Q: What is the target, and where does the binder sit?

A: It is a cyclophilin-like domain-containing protein from an unclassified Actinobaculum, possibly just one domain of it. The binder, a nanobody, sits across a helix and neighbouring loops and strands. All structures and binding outcomes here are computed rather than measured.

Q: Here is the target sequence: MRQIKIVVNGEELSATLADNSSAQALAELLADGPITVEMEDYSGFEKVGDLGVTLPRNDTQISTEPGDLILYQGSNFVIYYGTNSWSLTRLGTIDDVSTQELQRILGTGAVTVELSLAQG

And here is the starting nanobody: QVQLVESGGGLVQAEGSLRLSCLVSGDIFSTALVGWYRQAPGKQREFVARITRTGNTNYADSVRGRFTISKDNSKKTLYLQMGSLQPEDTAVYYCRLLYIETYWGQGTQVTVSS

A model of the two together, with the target as the first chain:
Amino acid sequence: MRQIKIVVNGEELSATLADNSSAQALAELLADGPITVEMEDYSGFEKVGDLGVTLPRNDTQISTEPGDLILYQGSNFVIYYGTNSWSLTRLGTIDDVSTQELQRILGTGAVTVELSLAQG
Amino acid sequence: QVQLVESGGGLVQAEGSLRLSCLVSGDIFSTALVGWYRQAPGKQREFVARITRTGNTNYADSVRGRFTISKDNSKKTLYLQMGSLQPEDTAVYYCRLLYIETYWGQGTQVTVSS
Repeated sequence: MRQIKIVVNGEELSATLADNSSAQALAELLADGPITVEMEDYSGFEKVGDLGVTLPRNDTQISTEPGDLILYQGSNFVIYYGTNSWSLTRLGTIDDVSTQELQRILGTGAVTVELSLAQG
Repeated sequence: QVQLVESGGGLVQAEGSLRLSCLVSGDIFSTALVGWYRQAPGKQREFVARITRTGNTNYADSVRGRFTISKDNSKKTLYLQMGSLQPEDTAVYYCRLLYIETYWGQGTQVTVSS
């Protein structure tokens, strides 16, 4: 399983990518360097931002958990800190973080998130 | 049908400059991620530079500070300004467009003589 690094509010999070073509496309993109995503809260349970690229979709009916990484409609990068049930593309899951710690790290309001491949 | 056509390659002496262009046919240029890759003889194709839909750029460490990527959405054209060229920059340079799928140009040769 490939891993990525997420930097937000000066904190570093590790995430494990899902095994699908959407997550693979993200990994291949990040192999060429990091991506910065400007994100904001949506509906009280997720951060959403424009990834700046359109990737393949693998939408299925899923129930999210805090820490889930989602590709919404091919170009929106989503970090869940709550739960939702919808037709979504799973990109991966943040490793080894509690819901409370994730919410603290993400904070309220807009954030700038940097995505990069974890050093192998 | 998306087509990418590179131009601007050629022979140049070390420390020289070239500007590459990539003309893209199709409506997806302004919404796609676009970039430049290169392949030297006997080597794997490598990343050079890219620019996202939102204008964010990234460069390979080997070209940072020497090359500048830009684009003009109205002309559907991607550019690579290459300065301080070295023999190690000799390669076929490919334009790449990513919108769901990847599209490649056929490449333009850049040769830097010592």

Numbering runs sequentially along each chain, without an antibody scheme. What does Y99E+I100W do in the binder's CDR3?

A: It is predicted to weaken binding greatly. Binder Y99 and I100 both rest against target T54, and I100 shares a backbone hydrogen bond with it. The variant has no reliable pose, so the effects of added charge and added bulk cannot be separated.

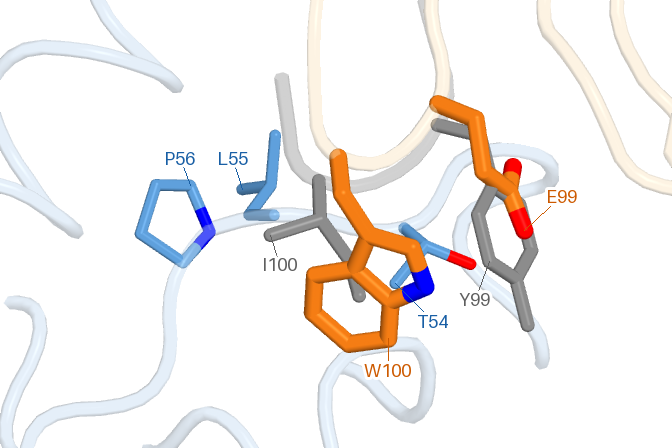
Y99E+I100W near target T54, L55 and P56, with old side chains gray, new ones orange and target residues blue. Only one of the repeated predictions is pictured each time, with dashes for its possible hydrogen bonds; a bond that most other predictions lack is treated as absent in the text.

Q: What about I100L alone?

A: The predicted effect is strongly negative, and the nanobody cannot be placed with confidence. Leucine is as large and hydrophobic as isoleucine but branches farther from the backbone. Beta branching may help hold the extended shape that pairs with target T54.

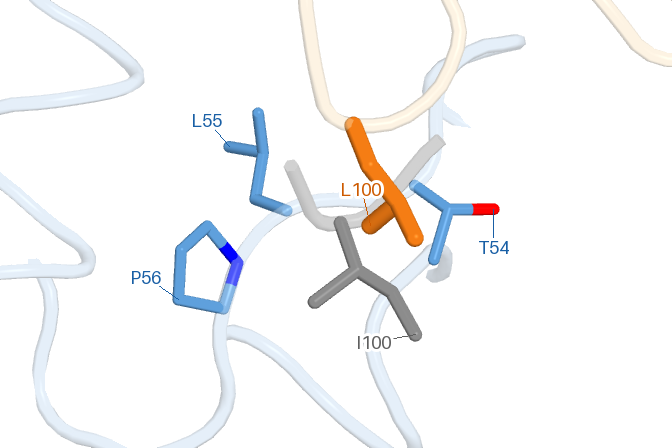
I100L beside target T54, L55 and P56.

Q: How does R53L in CDR2 fare?

A: It is predicted to destabilize the complex severely. Binder R53 forms a salt bridge with target D50, lies against G52 with a backbone hydrogen bond, and also hydrogen-bonds to target T54. Leucine has no polar side-chain groups, which may be why no dependable pose emerges.

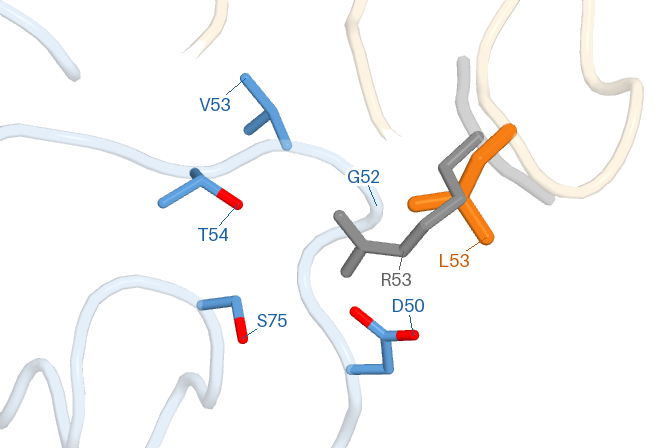
R53L laid onto the earlier pose, with target D50, G52, V53, T54 and S75.

Q: And L33N+R53N?

A: This variant is predicted to weaken binding sharply, leaving its placement uncertain. Binder L33 in CDR1 normally meets the hydrophobic target residues L29 and V53. One asparagine makes that spot polar and the other removes the charge facing target D50, so either could be responsible.

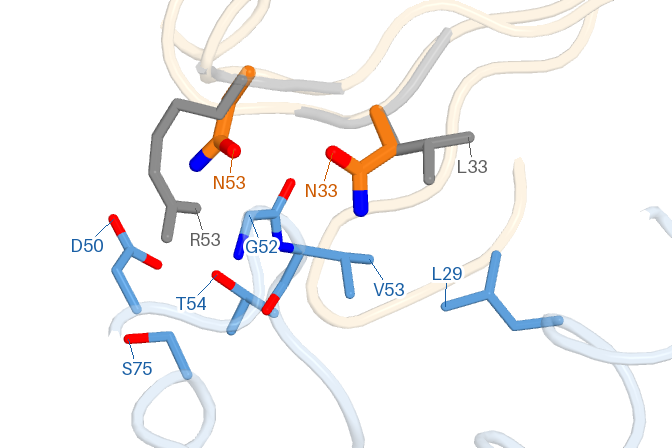
L33N+R53N laid onto the earlier pose, with target L29, D50, G52, V53 and T54.

Q: What does R53K do?

A: Its predicted effect is negative. Lysine keeps the salt bridge to target D50 and both contacts with G52, but loses the hydrogen bond to target T54. Charge alone apparently does not replace arginine's broad, hydrogen-bonding tip.

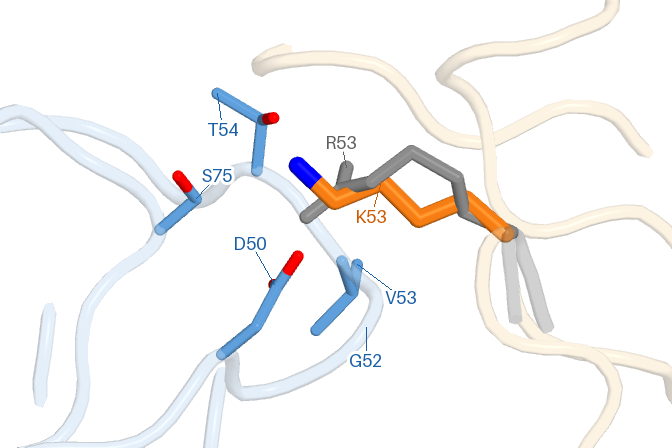
R53K among target D50, G52, V53, T54 and S75.

Q: What happens with L33D+I100L?

A: The pair is predicted to destabilize the complex greatly, with no trustworthy pose. Aspartate would bring a charge against target L29 and V53, which is probably costly, but I100L already produces a large predicted loss alone.

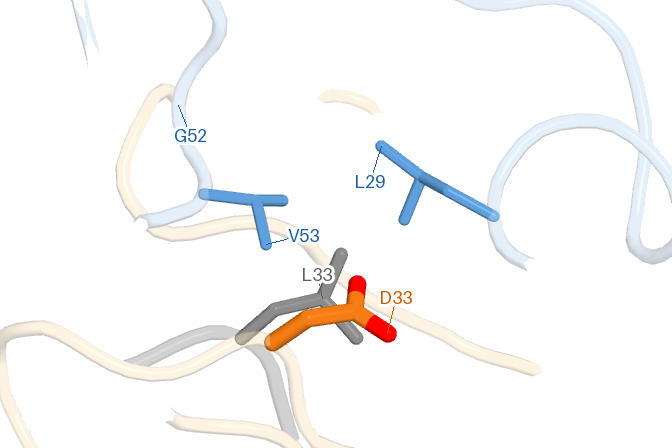
L33D beside target L29, G52 and V53.

Q: And L33F?

A: The predicted effect is large and negative. Phenylalanine is hydrophobic too, but its rigid ring may not fit where leucine meets target L29 and V53. Without a credible pose, that remains an inference.

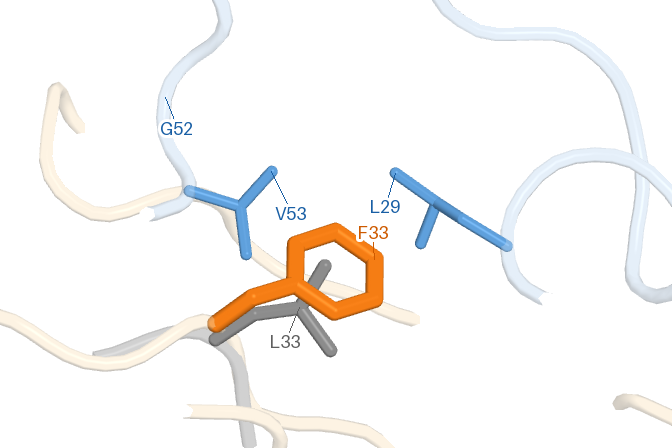
L33F with target L29, G52 and V53.

Q: What about T54D+L98W, in the binder's CDR2 and CDR3?

A: This variant is predicted to weaken binding. Binder T54 only grazes target D50 and G52, and aspartate there puts a like charge near D50. Binder W98 keeps leucine's contact with target V53 and adds L29, while binder R53 gains a hydrogen bond to target S75. Repulsion may outweigh those gains, though neither mutation is seen alone.

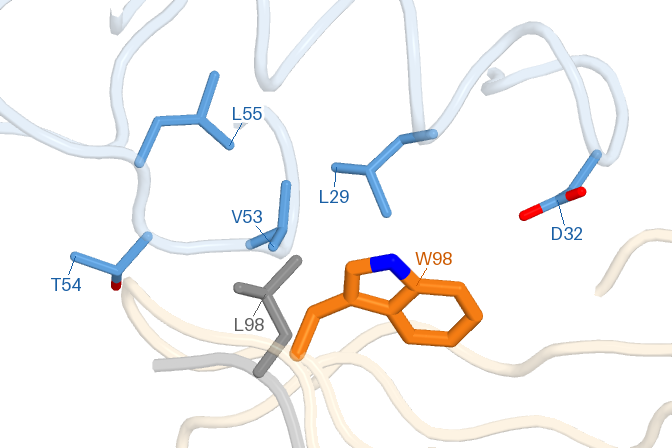
L98W among target L29, D32, V53, T54 and L55.

Q: How does L33I+R50K turn out?

A: It is predicted to destabilize the complex substantially, and no firm pose results. Binder R50 in CDR2 hydrogen-bonds to the backbone of target L29, G33 and P34, and both original side chains touch L29. Altered branching at binder position 33 or lysine's smaller tip could disturb that patch.

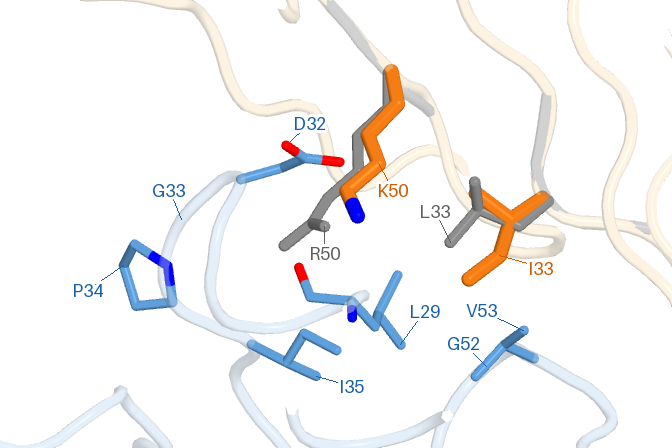
L33I+R50K laid onto the earlier pose, with target L29, D32, G33, P34 and V53.

Q: And L98V+Y99S?

A: The predicted effect is strongly negative. Binder L98 covers target V53, and binder Y99 covers target T54. Shortening both probably removes useful packing, but the pose is too uncertain to show it.

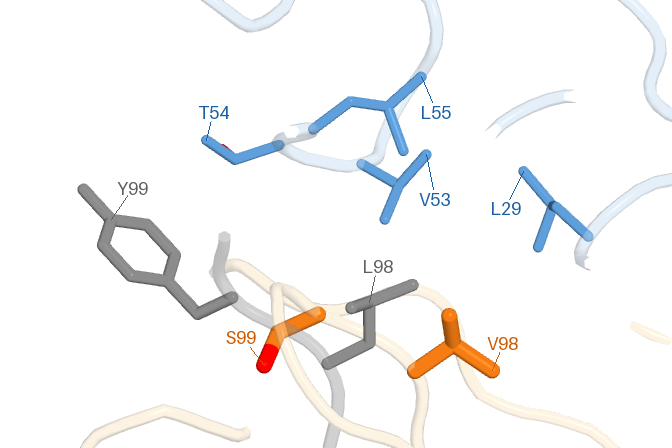
L98V+Y99S near target L29, V53, T54 and L55.

Q: What does R53I do?

A: It is predicted to weaken binding greatly, with no settled pose. Like leucine, isoleucine offers target D50 neither a charge nor a side-chain hydrogen bond, which suggests that this aspartate needs a polar partner.

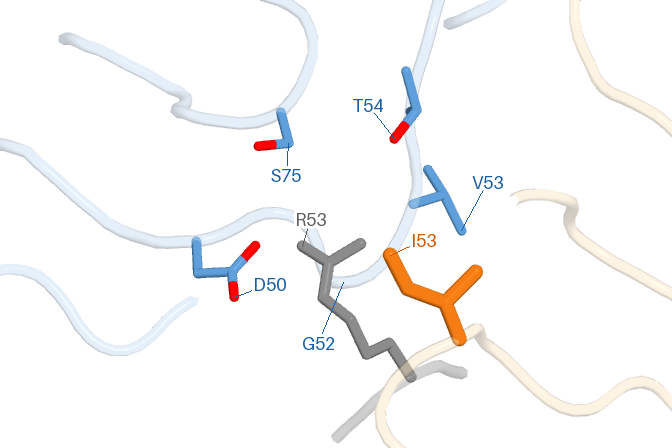
R53I with target D50, G52, V53, T54 and S75.

Q: What about T52I in CDR2?

A: It is predicted to strengthen binding greatly, and replaces the starting design as the running best. Threonine touches target G52, whereas isoleucine reaches V53 as well. Trading a hydroxyl for more hydrocarbon plausibly suits this nonpolar stretch of loop. Elsewhere, binder N58 gains contact with target G33, while binder R50 loses its hydrogen bond to target P34 and binder L98 leaves target V53.

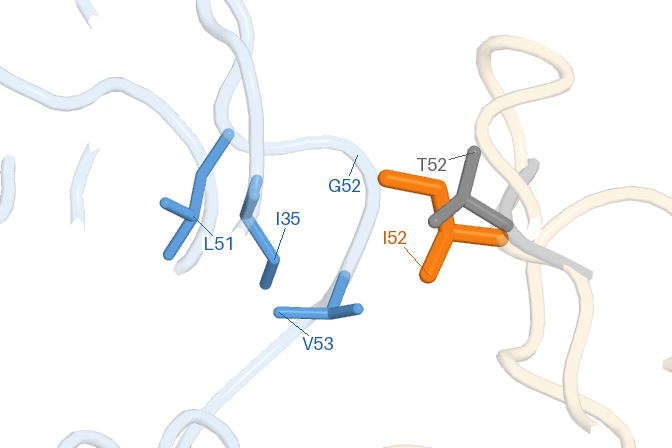
T52I beside target I35, L51, G52 and V53.

Q: With T52I carried forward, what does R53K+N56T do?

A: The predicted effect is strongly negative. Lysine preserves arginine's contacts with target D50 and G52. Binder N56 in CDR2 only brushes target P34, I35 and T36, and threonine makes no lasting contact. R53K is unfavorable alone in the starting design, but these small contact changes do not explain so large a drop.

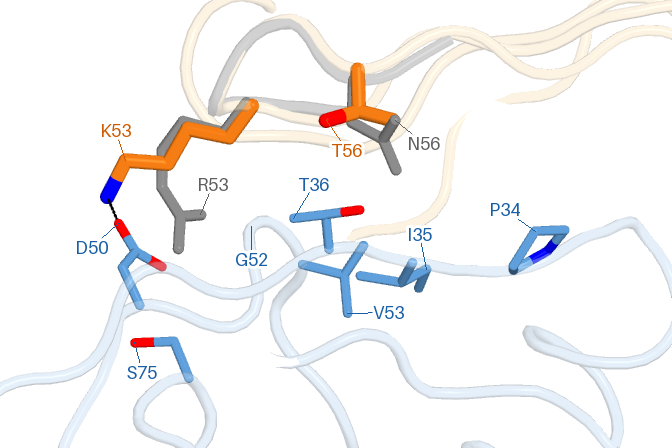
R53K+N56T with target P34, I35, T36, D50 and G52.

Q: And N56Q+I100V?

A: Together they are predicted to stabilize the complex, and both join the running best. The longer glutamine reaches target T36, resting against it and hydrogen-bonding to its backbone. Valine, still beta-branched, keeps the backbone bond to target T54 and the contact with P56, though it no longer packs against T54. Binder R96 loses a salt bridge that it makes to target D32 in the T52I design. Glutamine's reach may explain the gain, but neither mutation is isolated.

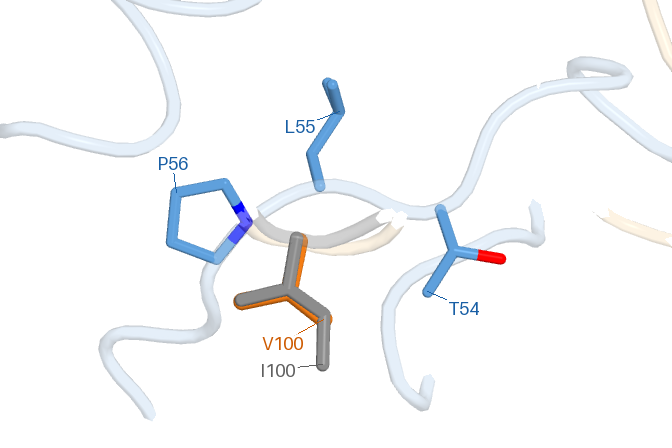
I100V beside target T54, L55 and P56.

Q: What happens with I28L+L98Y?

A: The predicted effect is positive, so the running best takes both. Binder position 28 in CDR1 has no stable target contact before or after. At binder position 98, tyrosine trades target V53 for L29 and L55, perhaps bridging helix and loop with its ring. Binder L33 also gains contact with target L29, binder Q56 bonds to the backbone of target P34, and binder R96 regains its salt bridge to target D32. The contacts point toward L98Y without excluding a role for I28L.

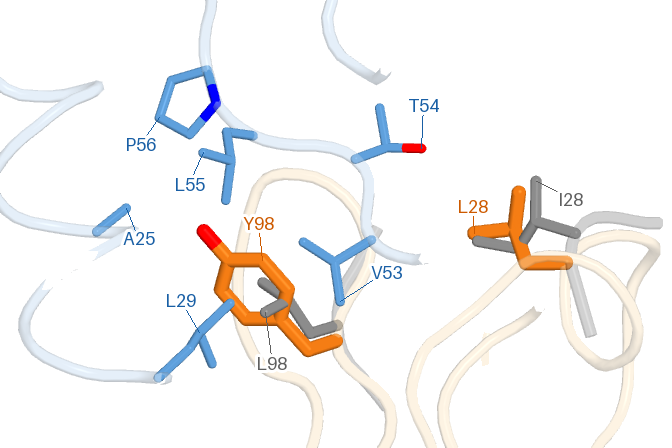
I28L+L98Y with target A25, L29, V53, T54, L55 and P56.

Q: How does R50K+Q56D fare?

A: It is predicted to weaken binding. Lysine keeps arginine's hydrogen bonds to the backbone of target L29 and G33, and adds one to D32. Aspartate, however, only skims target T36, giving up glutamine's bonds to P34 and T36 and its packing against I35. That seems the likelier cost, since aspartate is shorter and has no amide to donate hydrogen bonds.

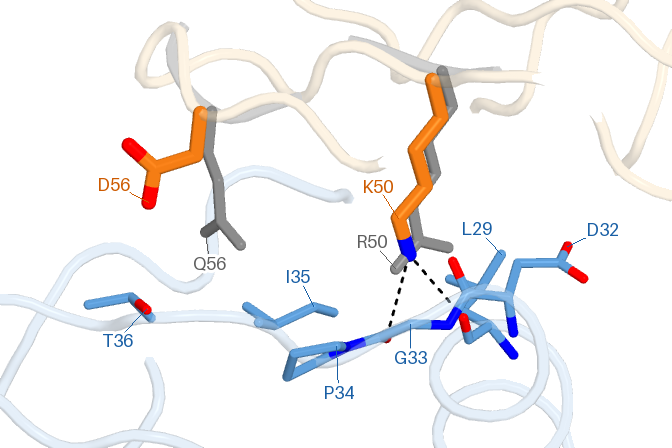
R50K+Q56D along target L29, D32, G33, P34, I35 and T36.

Q: What about R53Y?

A: Predicted binding is essentially unchanged, and the running best keeps arginine. Tyrosine replaces the salt bridge to target D50 with a hydrogen bond and keeps the backbone bond to G52. Its ring lies against target D50, G52 and V53, and binder T54 gains contact with target G52. This packing may offset the lost charge and the missing hydrogen bond to target T54.

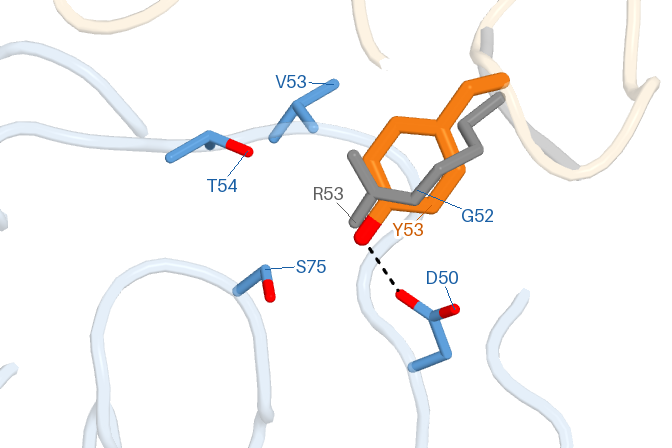
R53Y among target D50, G52, V53, T54 and S75.

Q: And R53W+Y99Q?

A: This pair is predicted to destabilize the complex. Tryptophan also swaps the salt bridge for a hydrogen bond to target D50, and spreads as far as target T54 and S75. Glutamine keeps little of tyrosine's contact with target T54. Binder Y98 shifts from target L55 to V53 and binder V100 gains target T54, while binder I52 loses target V53 and binder R96 loses its salt bridge. Either the bulkier ring or the loss of binder Y99 could be unsettling the interface.

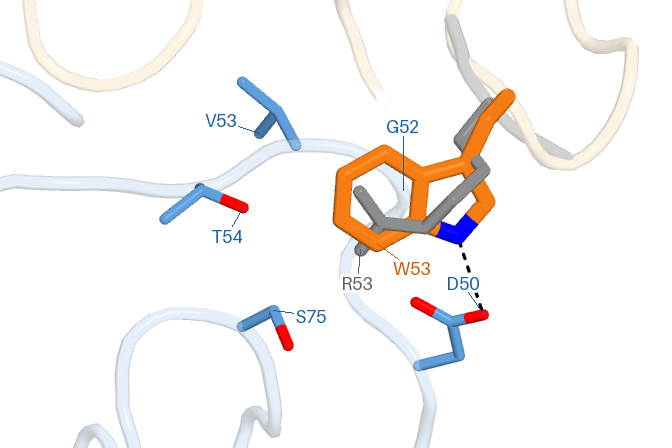
R53W with target D50, G52, V53, T54 and S75.

Q: Which design is best overall?

A: The one carrying I28L+T52I+N56Q+L98Y+I100V. Together these are predicted to strengthen binding greatly over the start, with a confidently modelled interface. Its sequence is: QVQLVESGGGLVQAEGSLRLSCLVSGDLFSTALVGWYRQAPGKQREFVARIIRTGQTNYADSVRGRFTISKDNSKKTLYLQMGSLQPEDTAVYYCRLYYVETYWGQGTQVTVSS

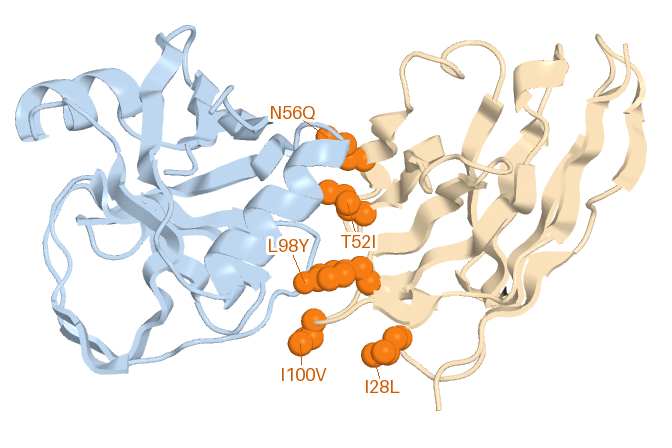
The whole final complex, with the target pale blue, the binder pale orange and side chains that differ from the start as orange spheres.

Q: What does this target want from a binder?

A: The predictions favor closely fitted hydrophobic side chains over target L29, V53 and L55. On the binder, that means leucine at 33, isoleucine at 52, which is the only gain traced to a single mutation, and probably tyrosine at 98. Along target T54 and P56, they favor binder Y99 and a beta-branched residue at 100 that keeps the backbone pairing.

Around that core, they favor polar partners with enough reach. Binder R50, Q56 and N58 hydrogen-bond to the target backbone between L29 and T36, while binder Y37, F47 and R96 surround target D32. Target D50 is best served by arginine at binder position 53, with tyrosine about equal in the final background.

The predictions argue against leucine, isoleucine or lysine at binder position 53, phenylalanine at 33 and leucine at 100. Paired mutations suggest, less firmly, avoiding polar residues at binder position 33, aspartate at 54 or 56, and smaller side chains at 98 and 99.